# Designing a minibinder against a DUF5615 domain-containing protein from Nitrososphaerota

Target sequence: MKKKYMTDAHLSGLAKELKAKGIDCETVHRRMRGNDDSSVKISDPEIVKFLSGKKGLTLITLDSELAEYCAQLHIPCIRVQDIVASYIDLSL

Starting binder sequence: SEEFERIKREFRRIMRDYAREYRRIMREKDRRERRRKLKELYKKYVEKLEEVEEKLEELIEEGDEEEEEEKEELLEPIIFVIVVLNYTIRNN

All structures and effects described here were computed, and none was measured in an experiment.

## Step 1: Tyr22His

Tyr22, in the binder's first helix, made a hydrogen bond to the backbone of target Gln81. With histidine in its place, predicted affinity was essentially unchanged, and the starting design remained the baseline. The shorter His22 had no stable contact with the target, which suggested that the tyrosine's hydrogen bond had contributed little.

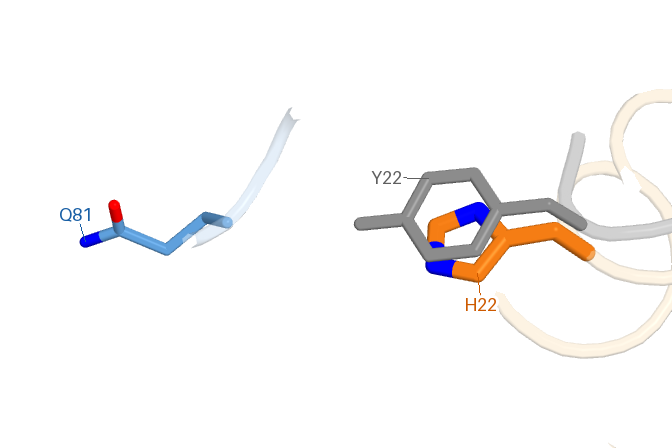
Tyr22His beside target Gln81, with the old side chain in gray, the new one in orange and target residues in blue. Dashes in these pictures mark polar contacts in a single prediction; some don't hold up in repeat predictions, and the text doesn't count them.

## Step 2: Glu76Asp

Glu76, in the binder's third helix, only grazed target Lys2, Lys3, Tyr5 and Ile23. Shortening it to aspartate had a neutral predicted effect and was not kept.

Asp76 still brushed Tyr5 and Ile23, but the binder shifted on the target. Binder Tyr18 gained a hydrogen bond to the backbone of target Val84, while binder Met15, Pro77 and Phe80 each lost some packing. Gains and losses apparently cancelled.

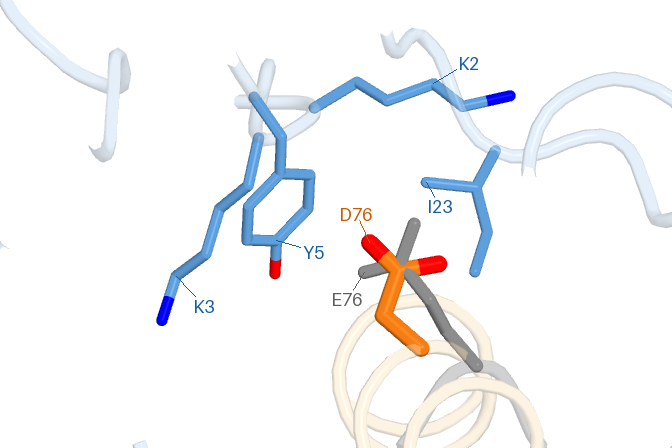
Glu76Asp with target Lys2, Lys3, Tyr5 and Ile23.

## Step 3: Phe80Leu

Phe80, in the third helix, sat in a hydrophobic pocket formed by target Tyr5, Leu18, Ile23, Ile60, Ile78, Ile83 and Tyr87. Predicted binding was stronger with leucine, and this design became the baseline.

Leu80 no longer reached Ile60 or Ile78 but kept the rest of the pocket. Nearby, binder Ile79 now packed against target Ile23, and binder Val81 and Leu85 against target Ile83. The smaller side chain probably let the helix settle more closely, so that a shallower reach by one residue was repaid by its neighbours.

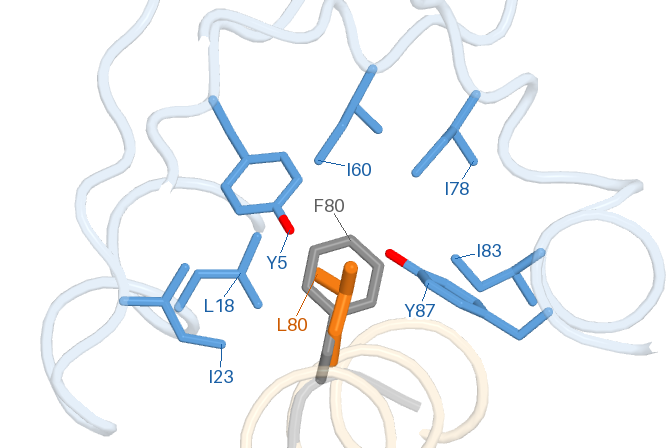
Phe80Leu among target Tyr5, Leu18, Ile23, Ile60, Ile78, Ile83 and Tyr87.

## Step 4: Met15Gln

Met15, in the first helix, rested against target Val84. Glutamine left predicted affinity about where it was, so methionine stayed.

Gln15 formed a hydrogen bond to the backbone of target Tyr87 and packed against target Ile88, while binder Leu85 picked up target Val84. A polar group must shed water to bond at an interface, which may explain why the new hydrogen bond brought no net gain.

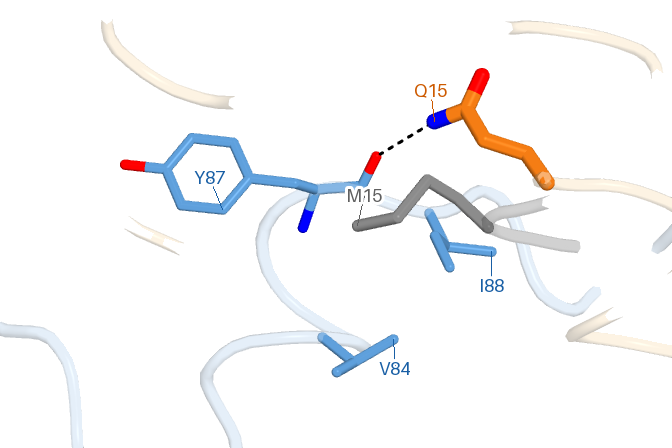
Met15Gln with target Val84, Tyr87 and Ile88.

## Step 5: Tyr22Lys

In the current baseline, binder Tyr22 made only glancing contact with target Gln81 and Asp82. Changing it to lysine increased predicted affinity, and the change was carried forward.

Lys22 donated a hydrogen bond to the backbone of Gln81. Since losing the tyrosine's bond had cost nothing evident in step 1, a hydrogen bond alone was an incomplete explanation. Lysine's flexibility may have allowed better geometry, and its positive charge may have suited the nearby Asp82, although no salt bridge was seen.

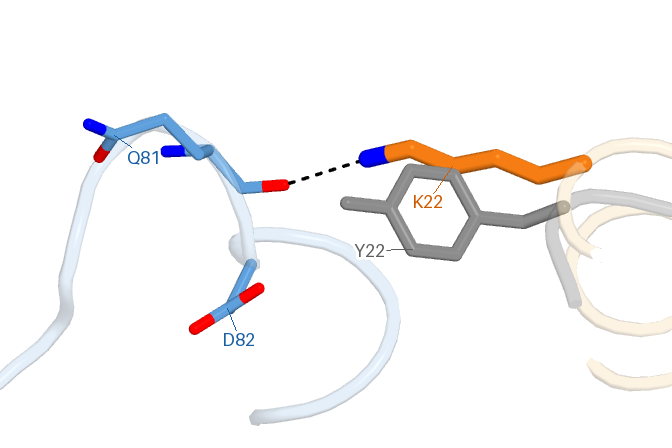
Tyr22Lys with target Gln81 and Asp82.

## Step 6: Asp30Ser

Asp30 lay in a loop of the binder and had no lasting contact with the target. The predicted effect of serine was negligible, and the baseline stood. Ser30 was equally uninvolved, so the lost charge presumably lay too far away to matter.

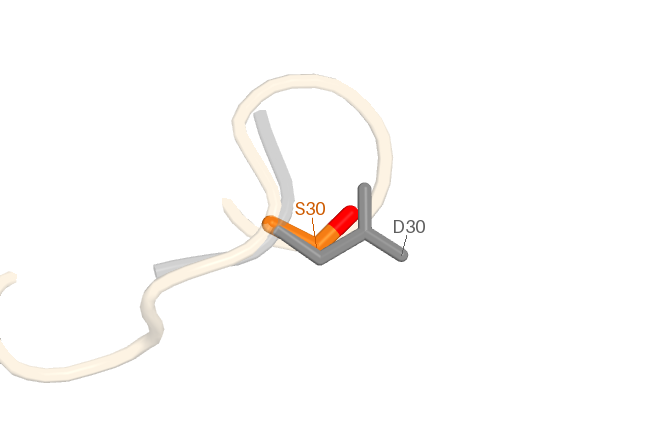
Asp30Ser, with no target residue close enough to be drawn.

## Step 7: Lys8Phe

Lys8, early in the first helix, did not engage the target in any steady way. The predicted effect of phenylalanine was positive, giving a new baseline.

Phe8 packed against Leu90 and Leu92 in the target's C-terminal tail. Binder Phe4 also gained Leu92, binder Pro77 gained Leu90, and binder Met15 reached target Ile88. The aromatic ring seemed to complete a nonpolar surface on which the tail could lie, extending the interface where a charged lysine had offered little.

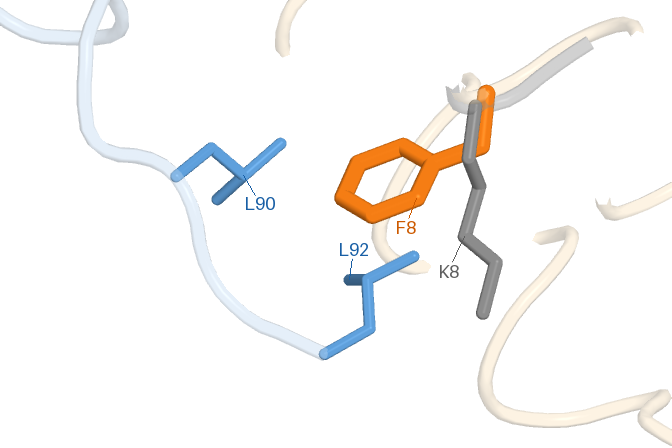
Lys8Phe with target Leu90 and Leu92.

## Step 8: Val84Ile

Binder Val84, in the third helix, packed against target Leu14 and Ile83. Predicted binding was neither stronger nor weaker with isoleucine, and valine was retained.

Ile84 kept both contacts and added target Val80, and binder Arg16 reached target Ile88. However, binder Leu80 lost its packing on target Ile23 and Ile83. The extra bulk probably gained contact at its neighbour's expense.

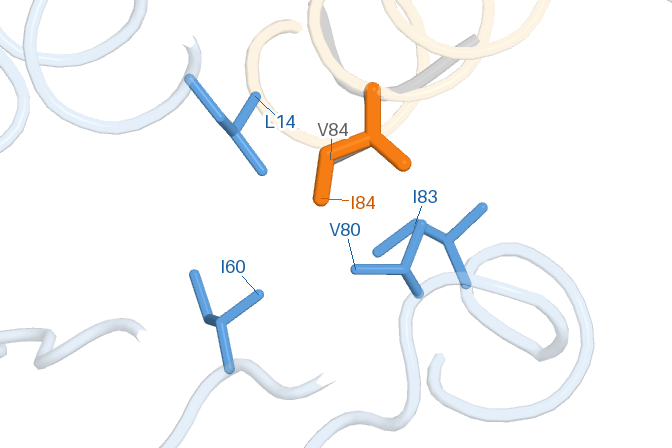
Val84Ile among target Leu14, Ile60, Val80 and Ile83.

## Step 9: Glu61Ala

Glu61, in the binder's second helix, lay clear of the target. Alanine made no appreciable difference to predicted affinity and was not adopted. Ala61 also stayed out of the interface, and a new contact between binder Arg16 and target Ile88 brought no evident benefit.

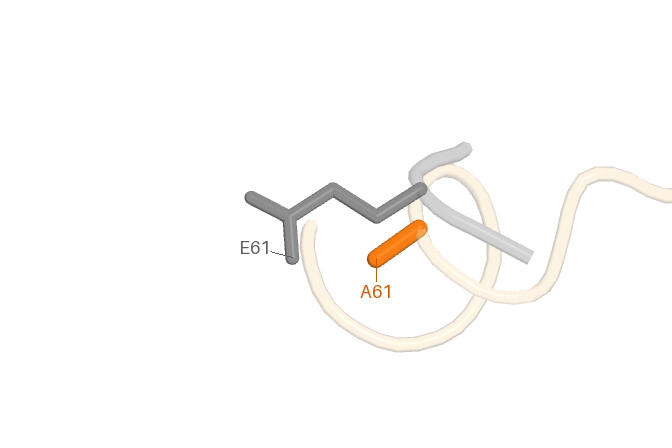
Glu61Ala, with no target residue near enough to be shown.

## Step 10: Ala19Lys

Ala19, in the first helix, just brushed target Ile88. Predicted affinity decreased sharply with lysine, and the change was discarded.

Lys19 packed against Ile88, while binder Pro77 lost target Leu90. A long, charged side chain may have crowded the start of the hydrophobic tail, but these modest differences in contact did not fully explain so large a drop.

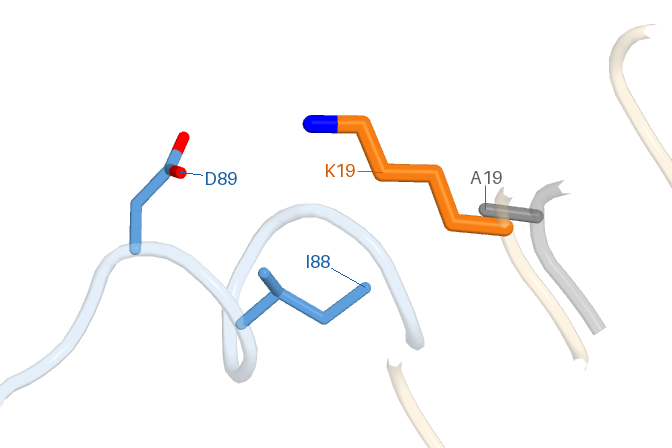
Ala19Lys with target Ile88 and Asp89.

## Step 11: Leu74Phe

Leu74, in the third helix, lightly touched target Leu90 and Leu92. With phenylalanine, predicted binding was much weaker, so leucine stayed.

Phe74 made no stable target contact. Binder Phe8 lost both tail leucines and binder Phe4 lost Leu92, and new packing by binder Phe11 on target Tyr87 and binder Arg16 on target Ile88 did not compensate. The larger ring likely distorted the surface that held the tail. A residue with little direct contact could thus still matter greatly.

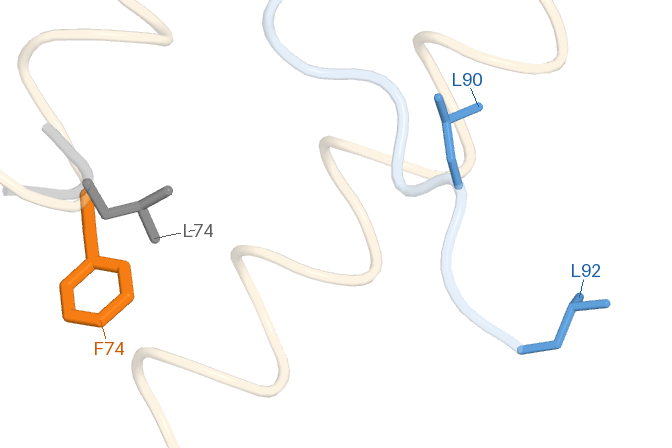
Leu74Phe with target Leu90 and Leu92.

## Step 12: Glu58Arg

Glu58, in the second helix, had no persistent partner on the target. Reversing its charge with arginine left predicted binding much the same, and the baseline was kept. Arg58 found no partner either. Binder Leu80 lost its contact with target Ile83, apparently at little cost.

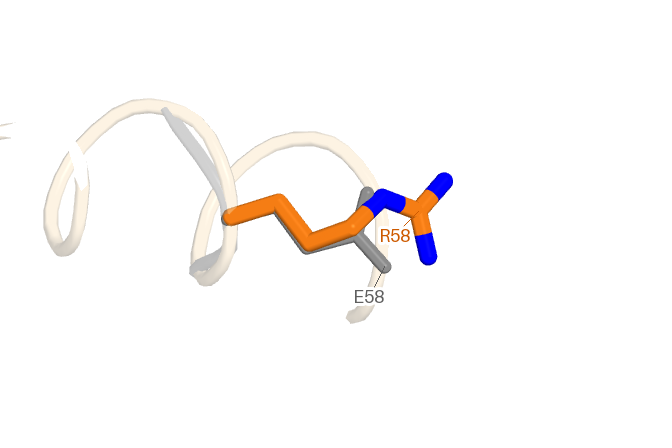
Glu58Arg, with no target residue within drawing range.

## Step 13: Ile78Val

Binder Ile78 belonged to the third helix but made no steady contact with the target. Trimming it to valine had a neutral predicted effect and was not carried forward. Val78 did not engage the target either, so the missing methyl group presumably had no role at the interface.

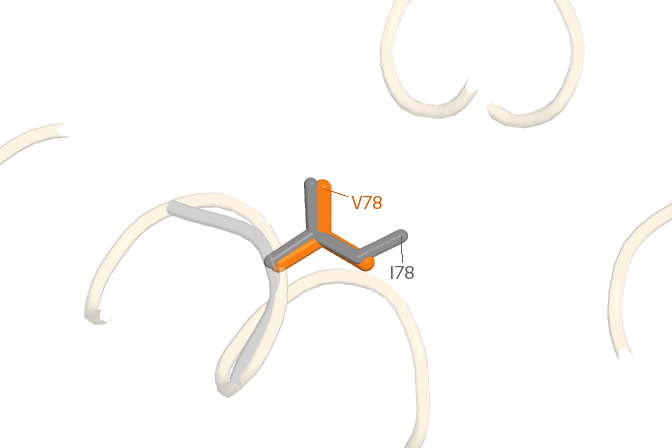
Ile78Val, with no target residue close enough to appear.

## Step 14: Tyr87Phe

Binder Tyr87, late in the third helix, packed against target Leu11, Gly13 and Leu14. The predicted effect of removing its hydroxyl group was negative, and tyrosine was retained.

Phe87 kept Leu11 and Leu14 but exchanged Gly13 for target Val80, and the binder shifted. Binder Tyr18 and Ala19 gained target Ile88, and binder Glu53 formed a salt bridge with target Lys21, but binder Phe4 and Phe8 lost the tail. Although no hydrogen bond had been seen for the hydroxyl, it may have kept the ring near Gly13 and so helped position the whole binder.

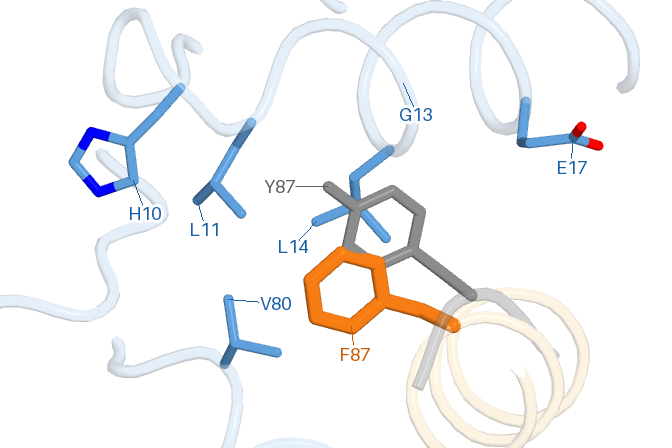
Tyr87Phe among target His10, Leu11, Gly13, Leu14, Glu17 and Val80.

## Step 15: Arg90Lys

Arg90, near the end of the third helix, formed a salt bridge with target Glu17. Lysine decreased predicted affinity and was set aside.

Lys90 preserved the salt bridge, and new contacts appeared, including another salt bridge between binder Glu53 and target Lys21. Yet binder Phe4 lost target Leu92, Phe8 lost target Leu90, and Met15 lost target Val84. Arginine's longer reach and broad guanidinium group may have held Glu17 in a geometry more compatible with that distant packing.

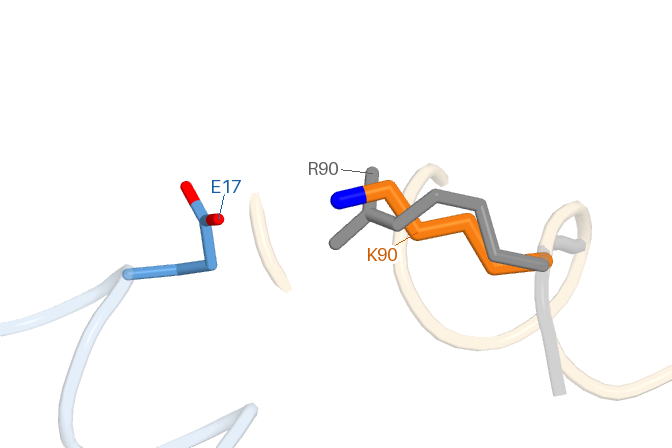
Arg90Lys with target Glu17.

## Step 16: Glu76Tyr

By this stage, binder Glu76 both packed against and hydrogen-bonded to Tyr5, on a strand of the target. Tyrosine had a strongly negative predicted effect, and the baseline stood.

Tyr76 packed against target Tyr5 and Ile23 but lacked the hydrogen bond. The binder shifted, with Phe11 and Met15 gaining target Tyr87 while Phe4 and Phe8 lost the tail. Aspartate had been tolerated in step 2, before the hydrogen bond and the tail contacts existed. The likely problem here was a bulky, uncharged ring displacing an arrangement that had since come to depend on them.

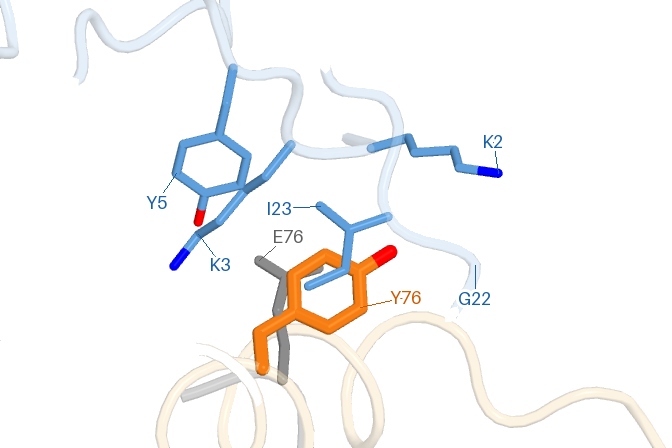
Glu76Tyr with target Lys2, Lys3, Tyr5, Gly22 and Ile23.

## The final design

The best design was the baseline set in step 7, carrying Lys8Phe + Tyr22Lys + Phe80Leu. Its predicted binding was much stronger than that of the starting design, and its interface was modelled with confidence.

Final binder sequence: SEEFERIFREFRRIMRDYAREKRRIMREKDRRERRRKLKELYKKYVEKLEEVEEKLEELIEEGDEEEEEEKEELLEPIILVIVVLNYTIRNN

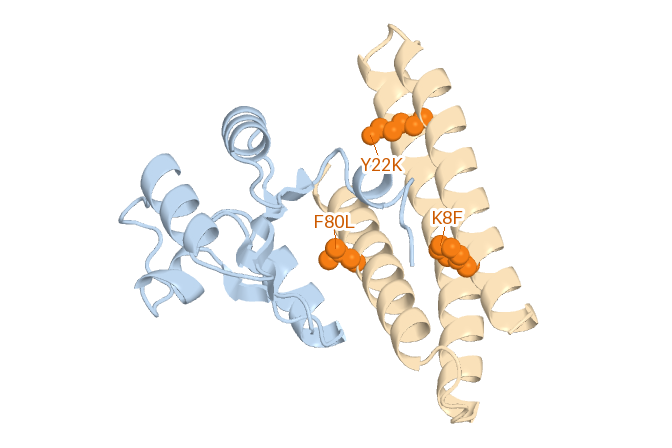
The final complex, with the target in pale blue, the binder in pale orange and the side chains that differ from the start as orange spheres.

## What this target wants from a binder

The predictions favored a hydrophobic core built on the binder's third helix. Leucine suited position 80 better than phenylalanine, packing against target Tyr5, Ile23 and Ile83. Around it, binder Pro77, Ile79, Val81, Val83 and Val84 supplied compact nonpolar side chains, and tyrosine was preferred to phenylalanine at position 87, beside target Leu11, Gly13 and Leu14.

They also favored a nonpolar surface on the first helix, where binder Phe4, Phe8 and Phe11 held the target's tail leucines, and Met15 and Tyr18 covered target Val84. At the edges, the preferred polar contacts were binder Lys22 with the backbone of target Gln81, binder Glu76 with target Tyr5, and binder Arg90 with target Glu17.

The changes to avoid were lysine at binder position 19, aromatic rings at 74 and 76, and even the conservative Tyr87Phe and Arg90Lys. Every change that weakened predicted binding also cost some packing on target Leu90 or Leu92, whatever it gained elsewhere. Changes at binder positions 30, 58, 61 and 78 made little difference, so the predictions favored refining the contact face while keeping the target's tail in place.